# A minibinder for a plasmid stabilization system protein

The target is a plasmid stabilization system protein from Gammaproteobacteria. The surface covered by the binder is mostly helical, with aromatic and aliphatic side chains set among charged and polar ones.

Target sequence: MRFEYSFAFRDQLHDRFYYLARHIGQIATQELLDSFIAGFEGRVNGHPESTPLCIEAADLGFTTYHDYVDPKLQLRAIYRFSESEGIVYPLLFLSTKQSIRQALIQYCLRQ

Starting binder, 67 residues: MISKEEVKYFKEKIVESLGLDVEVDDEIVEEALEIIREMKEKGEITSILQELFIFQDIIKEKLEEQS

Computed backbone of the complex, before any changes:
Amino acid sequence: MRFEYSFAFRDQLHDRFYYLARHIGQIATQELLDSFIAGFEGRVNGHPESTPLCIEAADLGFTTYHDYVDPKLQLRAIYRFSESEGIVYPLLFLSTKQSIRQALIQYCLRQ
Amino acid sequence: MISKEEVKYFKEKIVESLGLDVEVDDEIVEEALEIIREMKEKGEITSILQELFIFQDIIKEKLEEQS
Repeated sequence: MRFEYSFAFRDQLHDRFYYLARHIGQIATQELLDSFIAGFEGRVNGHPESTPLCIEAADLGFTTYHDYVDPKLQLRAIYRFSESEGIVYPLLFLSTKQSIRQALIQYCLRQ
Repeated sequence: MISKEEVKYFKEKIVESLGLDVEVDDEIVEEALEIIREMKEKGEITSILQELFIFQDIIKEKLEEQS
């Protein structure tokens, strides 16, 4: 299964890296974030619709977006799946403390 | 082929993320993205996080050559 990460996701991942690196160092930060990505891809590979639908996205008219959460790391990926292409599109990378609705609105305005 | 939308996005990212006030030519961004694509095909980039840092490093190097 192919993963095509949005520019917003990449930007958010990069911002999180620099924030965490100031507190726990670059090596530990890279291991933590790489672990999240591996867990995310492992969960959705083969079963991309197994995670809950993103309610905040549905409220905005995007009824096929899913919400993957790693509760141990307190991180999330908002994504959609194109069955016809066989591609998962990770759209937003957020902490569980961030407002999904506000992040979605900013994502839509920047498209 | 690298799209014009990709180039525009990464130019904005350079200014926003790297704090550079230097104008970067589209060709430089296209070259950096092509290098990234080739490295991904060779398996030299295995993490989306690596991709971001390598892109930044390539751009910084090319800008230093420009001066």

Every structure and binding effect described here is computed, and none is measured. Each design makes one substitution in the current lead, the best binder sequence so far, and is compared with it.

## Helices 1 and 3

The first design changes Y to F at position 9, in binder helix 1. The model cannot place the starting binder reliably, so the tyrosine's contacts are unknown. The substitution is predicted to stabilize the complex and is kept. The phenylalanine rests against target F7, R10 and D11, where a ring without a hydroxyl may be easier to bury.

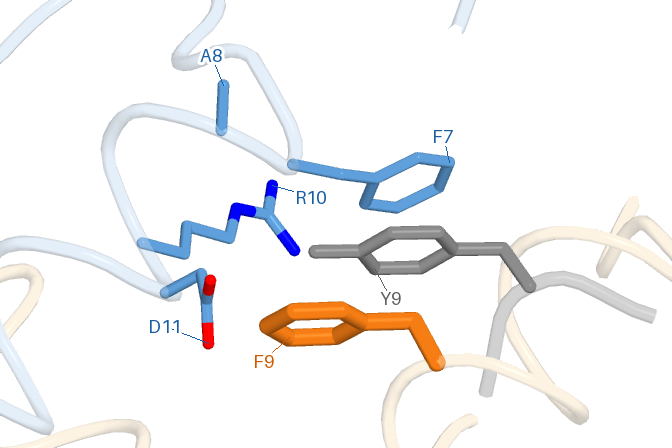
Y to F at binder position 9 beside target F7, A8, R10 and D11, with the old side chain gray, the new one orange and target residues blue. Throughout, dashed lines are the polar contacts of just the one model drawn; the description keeps to bonds found in a majority of the models.

Next comes L to Q at position 52, in helix 3, where the leucine lies against target H14. Predicted affinity rises, and this becomes the current lead. The glutamine only grazes target R10 and H14. An amide may suit these polar neighbors, but such light contacts explain little.

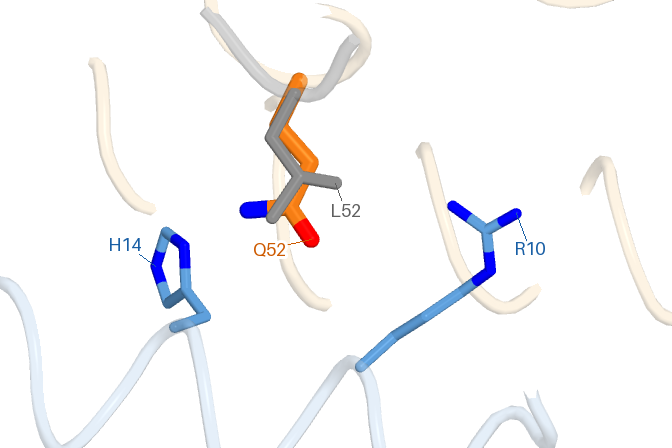
L to Q at binder position 52, with target R10 and H14.

In helix 1, the change is S to R at position 17, whose serine just brushes target H14 and Y18. This design is much less likely to bind, by the model, and is dropped. The arginine touches and hydrogen-bonds to target H14 and forms a salt bridge with D15, but binder K13 loses its contact with H14. The long side chain may be displacing a useful neighbor.

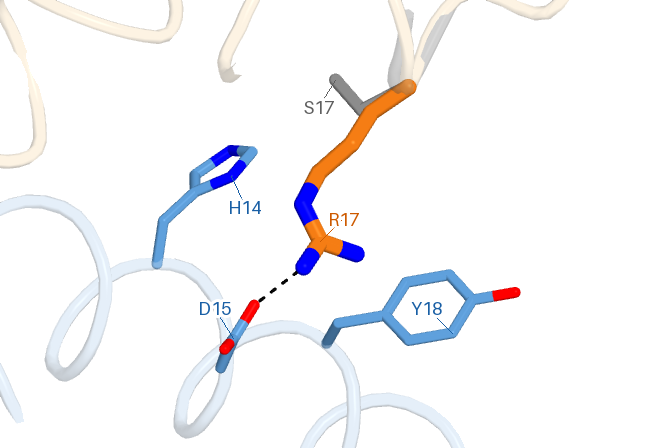
S to R at binder position 17, with target H14, D15 and Y18.

## The loop before helix 3

The substitution here is S to A at position 47, where the serine hydrogen-bonds to target D34. It is predicted to destabilize the complex severely and is discarded. The binder no longer has a dependable placement. Alanine lacks the hydroxyl, which suggests that the bond to D34 helps anchor this loop.

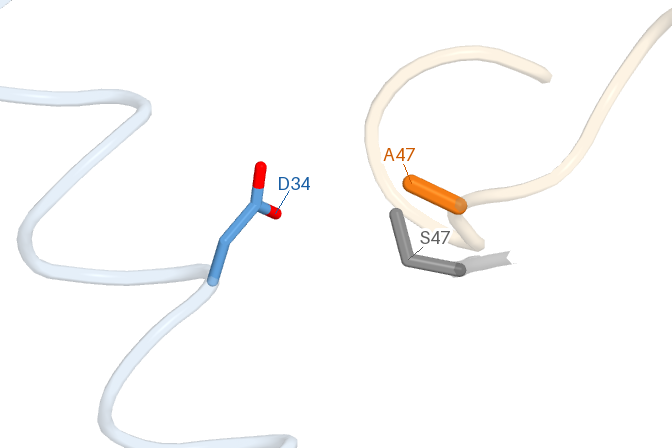
S to A at binder position 47, with target D34.

## Around target H14, F17 and Y18

Another design changes S to G at position 17, removing the side chain that skims target H14 and Y18. Predicted affinity falls, so the serine stays. Glycine makes no lasting contact with the target, and its flexibility may also weaken helix 1.

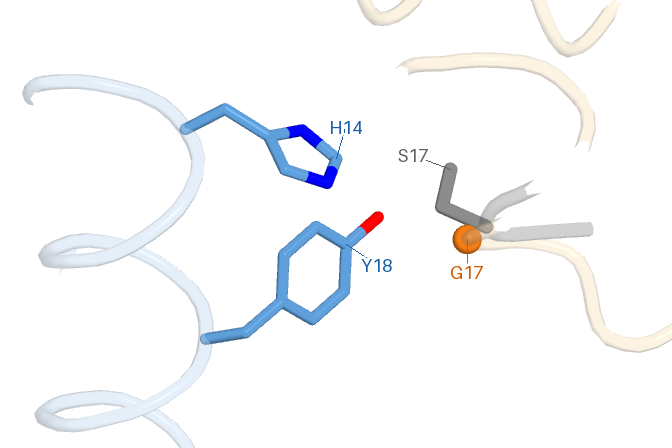
S to G at binder position 17, with target H14 and Y18.

Helix 3 then receives F to L at position 53, where the ring leans on target F17 and Q30. The result is expected to be a much stronger binder and becomes the current lead. Leucine keeps the same partners. Elsewhere, binder S17 settles against target H14, binder Q52 hydrogen-bonds to target R10, and binder Q56 to target Y18, while binder E6 leaves target F7. The smaller side chain probably lets the helices seat more closely.

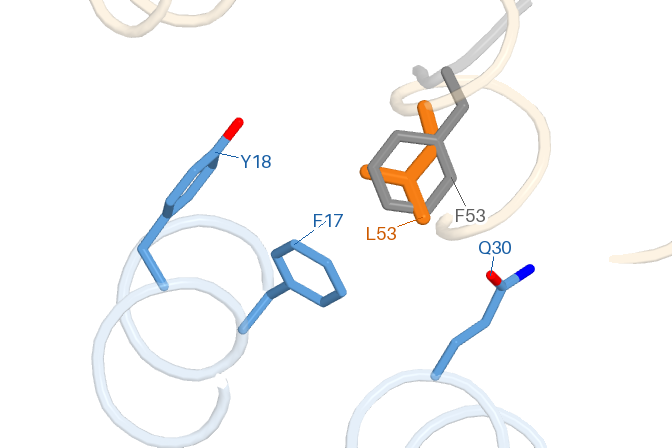
F to L at binder position 53, with target F17, Y18 and Q30.

On this background comes S to R at position 17, where the serine now touches and hydrogen-bonds to target H14. Predicted affinity falls, and the lead is unchanged. Arginine lies against target H14 and Y18 and pairs with D15, and binder Q52 gains a hydrogen bond to H14. However, binder K13 loses both H14 and its salt bridge with D15, and binder I48 loses target R10. The arginine appears to take over the lysine's partners.

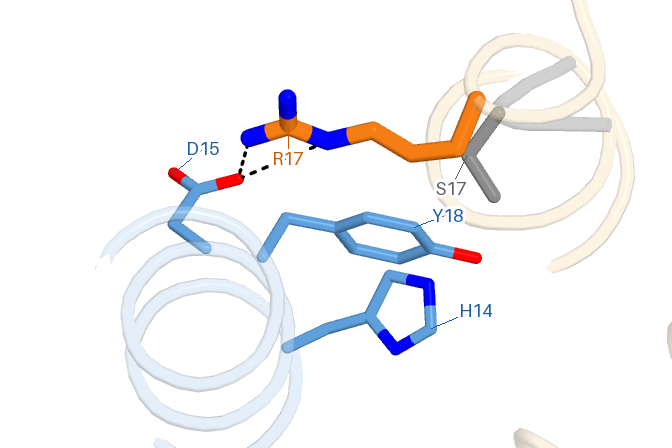
S to R at binder position 17, with target H14, D15 and Y18.

## Beside target D34 and R10

In the loop, S to T at position 47 replaces the serine that bonds to target D34. Predicted affinity is about the same, and serine is retained. Threonine preserves the hydrogen bond and adds contact with target D34 and I37. Together with the alanine result, this points to the hydroxyl as the important feature.

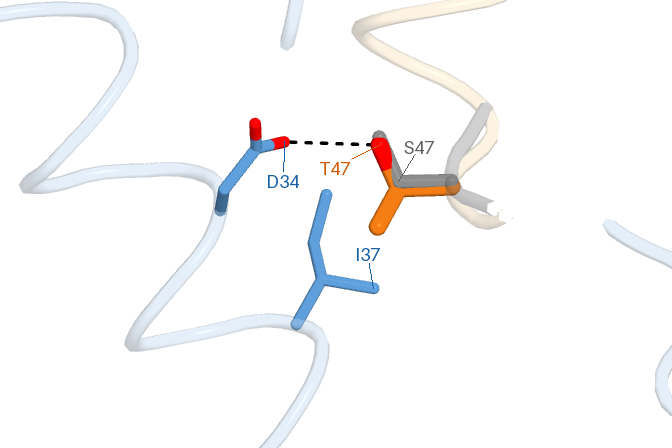
S to T at binder position 47, with target D34 and I37.

The following design changes Q to E at position 52, whose amide hydrogen-bonds to target R10. It is about as likely to bind, by the model, and is not adopted. Glutamate makes only glancing contact with target H14 and forms no salt bridge with R10. The lost hydrogen bond seems dispensable.

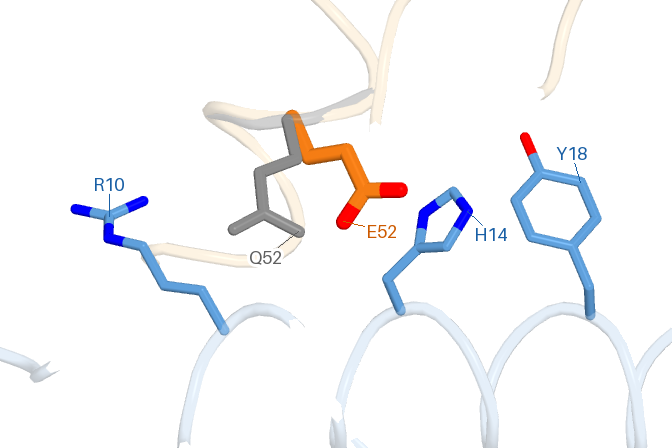
Q to E at binder position 52, with target R10, H14 and Y18.

In helix 1, F to Y at position 10 alters a ring that scarcely reaches target R10. This is predicted to stabilize the complex and is carried forward. The tyrosine's contact is equally faint, but binder E6 now meets target F7 and forms a salt bridge with R10, and binder Q52 bonds to the R10 backbone. Binder E51 gives up its salt bridge with R10, and binder I48 loses target F9 and L13. Any benefit seems indirect, and these mixed changes do not establish its cause.

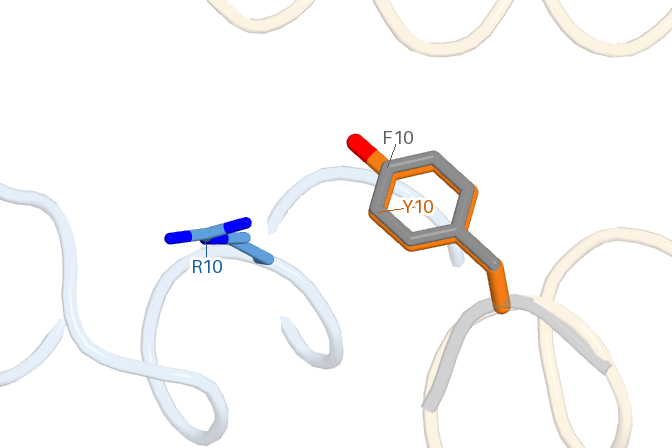
F to Y at binder position 10, with target R10.

## The contact faces of helices 1 and 3

In helix 3, the substitution is L to K at position 49, where leucine nestles among target L13, F17, Q30 and L33. Predicted affinity falls sharply, and the design is set aside. The model finds no reliable arrangement for the complex, probably because a charged side chain is costly to bury in this largely hydrophobic patch.

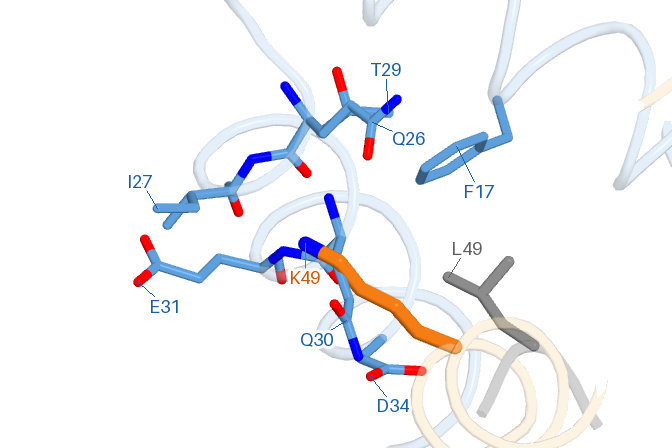
L to K at binder position 49, laid onto the earlier design's pose, with target F17, Q26, I27, T29, Q30, E31 and D34.

With Y10 now in the binder, S to R at position 17 again replaces the serine bonded to target H14. The design is expected to be a weaker binder and is not kept. Arginine contacts target H14 and Y18 and pairs with D15, and binder Q52 bonds to H14, while binder K13 loses H14 and D15. The new salt bridge apparently just replaces an existing one.

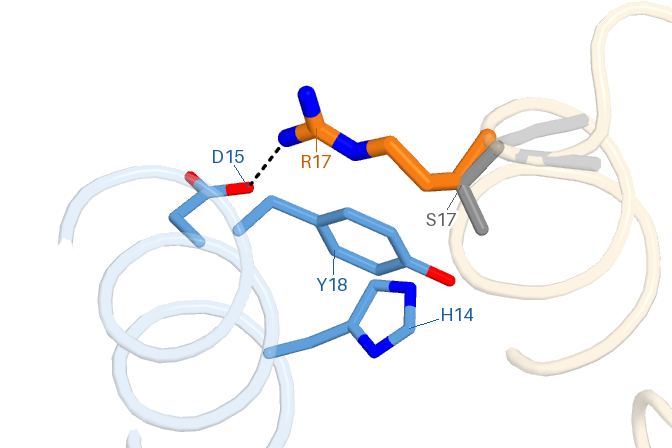
S to R at binder position 17, with target H14, D15 and Y18.

Next is F to Y at position 9, restoring the original residue where the ring sits against target F7, R10 and D11. It is predicted to destabilize the complex greatly, so phenylalanine remains. Tyrosine keeps those contacts and adds hydrogen bonds to D11 and to the backbone of R10 and D11. Yet binder K13 loses its salt bridge with target D11, and binder E6 loses target F7. The new bonds may not repay the cost of burying a hydroxyl and disturbing these neighbors.

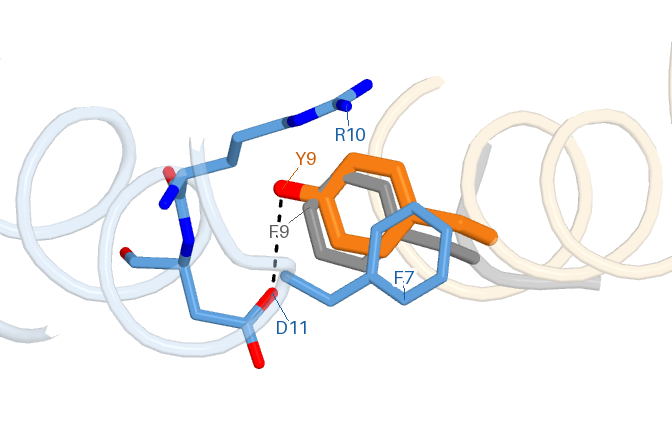
F to Y at binder position 9, with target F7, R10 and D11.

In helix 3, I to L at position 48 changes a side chain resting on target Y5 and R10. This design is far less likely to bind, by the model, and is dropped. Leucine keeps both partners and also reaches target F9 and L13, but binder L49 loses L13. The different branching may crowd L49 out of its best fit.

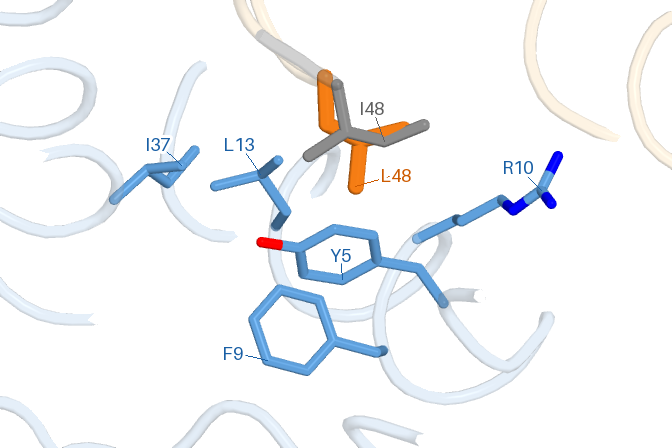
I to L at binder position 48, with target Y5, F9, R10, L13 and I37.

The substitution Q to I at position 52 removes the amide bonded to the backbone of target R10. Predicted affinity hardly moves, and glutamine stays. Isoleucine lies against target R10 and H14, and binder Y10 gains a hydrogen bond to R10, while binder K13 loses target H14 and D15. These changes may offset one another, and the position evidently need not be polar.

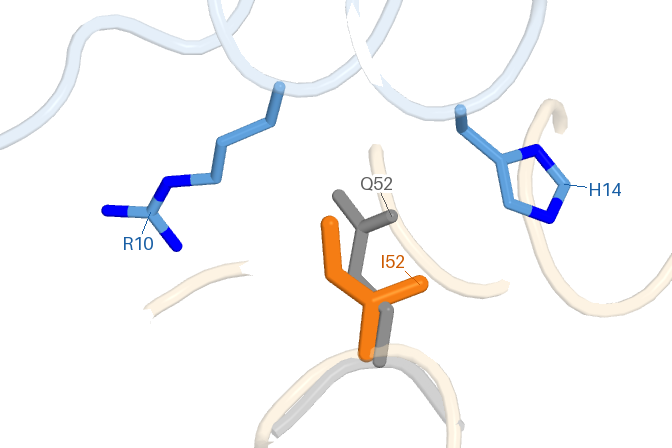
Q to I at binder position 52, with target R10 and H14.

In helix 1, F to H at position 9 replaces the ring that covers target F7, R10 and D11. The design is expected to be a far weaker binder and is not adopted. Histidine touches F7 and hydrogen-bonds to D11 but no longer reaches R10. Binder Q56 gains packing against target Y18, whereas binder E6 loses target F7 and binder K13 loses target H14 and D15. As with tyrosine, a polar ring seems poorly suited here.

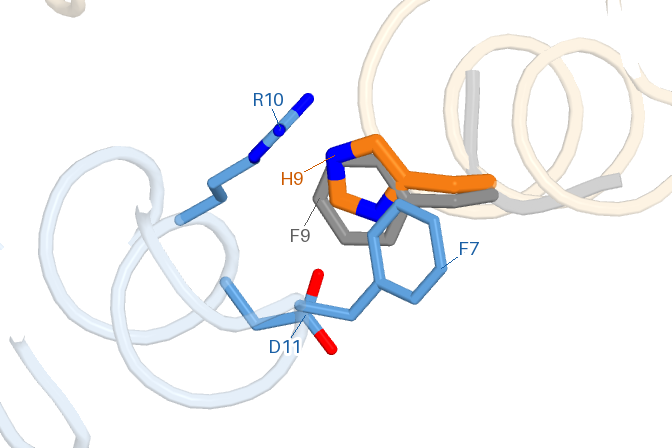
F to H at binder position 9, with target F7, R10 and D11.

## The whole interface

The best design carries F9, Y10, Q52 and L53. It is far more likely to bind than the start, by the model, and its interface is predicted with confidence.

Final binder: MISKEEVKFYKEKIVESLGLDVEVDDEIVEEALEIIREMKEKGEITSILQEQLIFQDIIKEKLEEQS

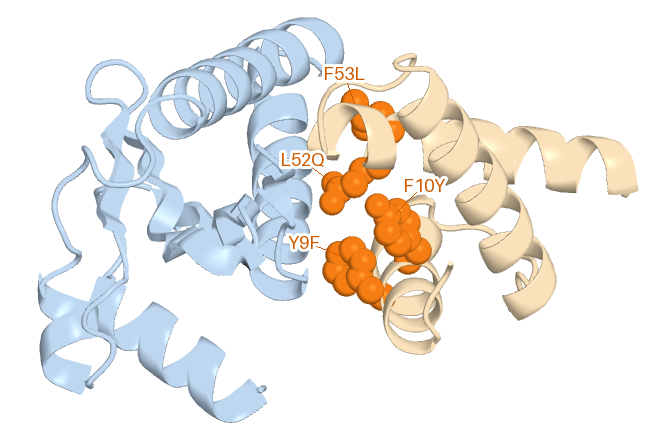
The final complex, with the target pale blue, the binder pale orange and side chains that differ from the start as orange spheres.

In binder helix 1, the predictions favor a nonpolar ring at position 9 against target F7, R10 and D11, tyrosine over phenylalanine at 10, and serine at 17 beside target H14. Binder K13, though never substituted, pairs with target D11 and D15, and several weaker predicted binders disturb its contacts. The loop needs a hydroxyl at 47 for target D34, from either serine or threonine.

In helix 3, the predictions favor isoleucine at 48 by target Y5 and R10, leucine at 49 in the patch around target L13, F17 and L33, and leucine over phenylalanine at 53. Position 52 is more tolerant, with glutamine preferred to leucine and roughly matched by glutamate and isoleucine. The model argues against polar rings at 9, arginine or glycine at 17, alanine at 47, leucine at 48 and lysine at 49, and against adding contacts that cost a neighboring residue its own.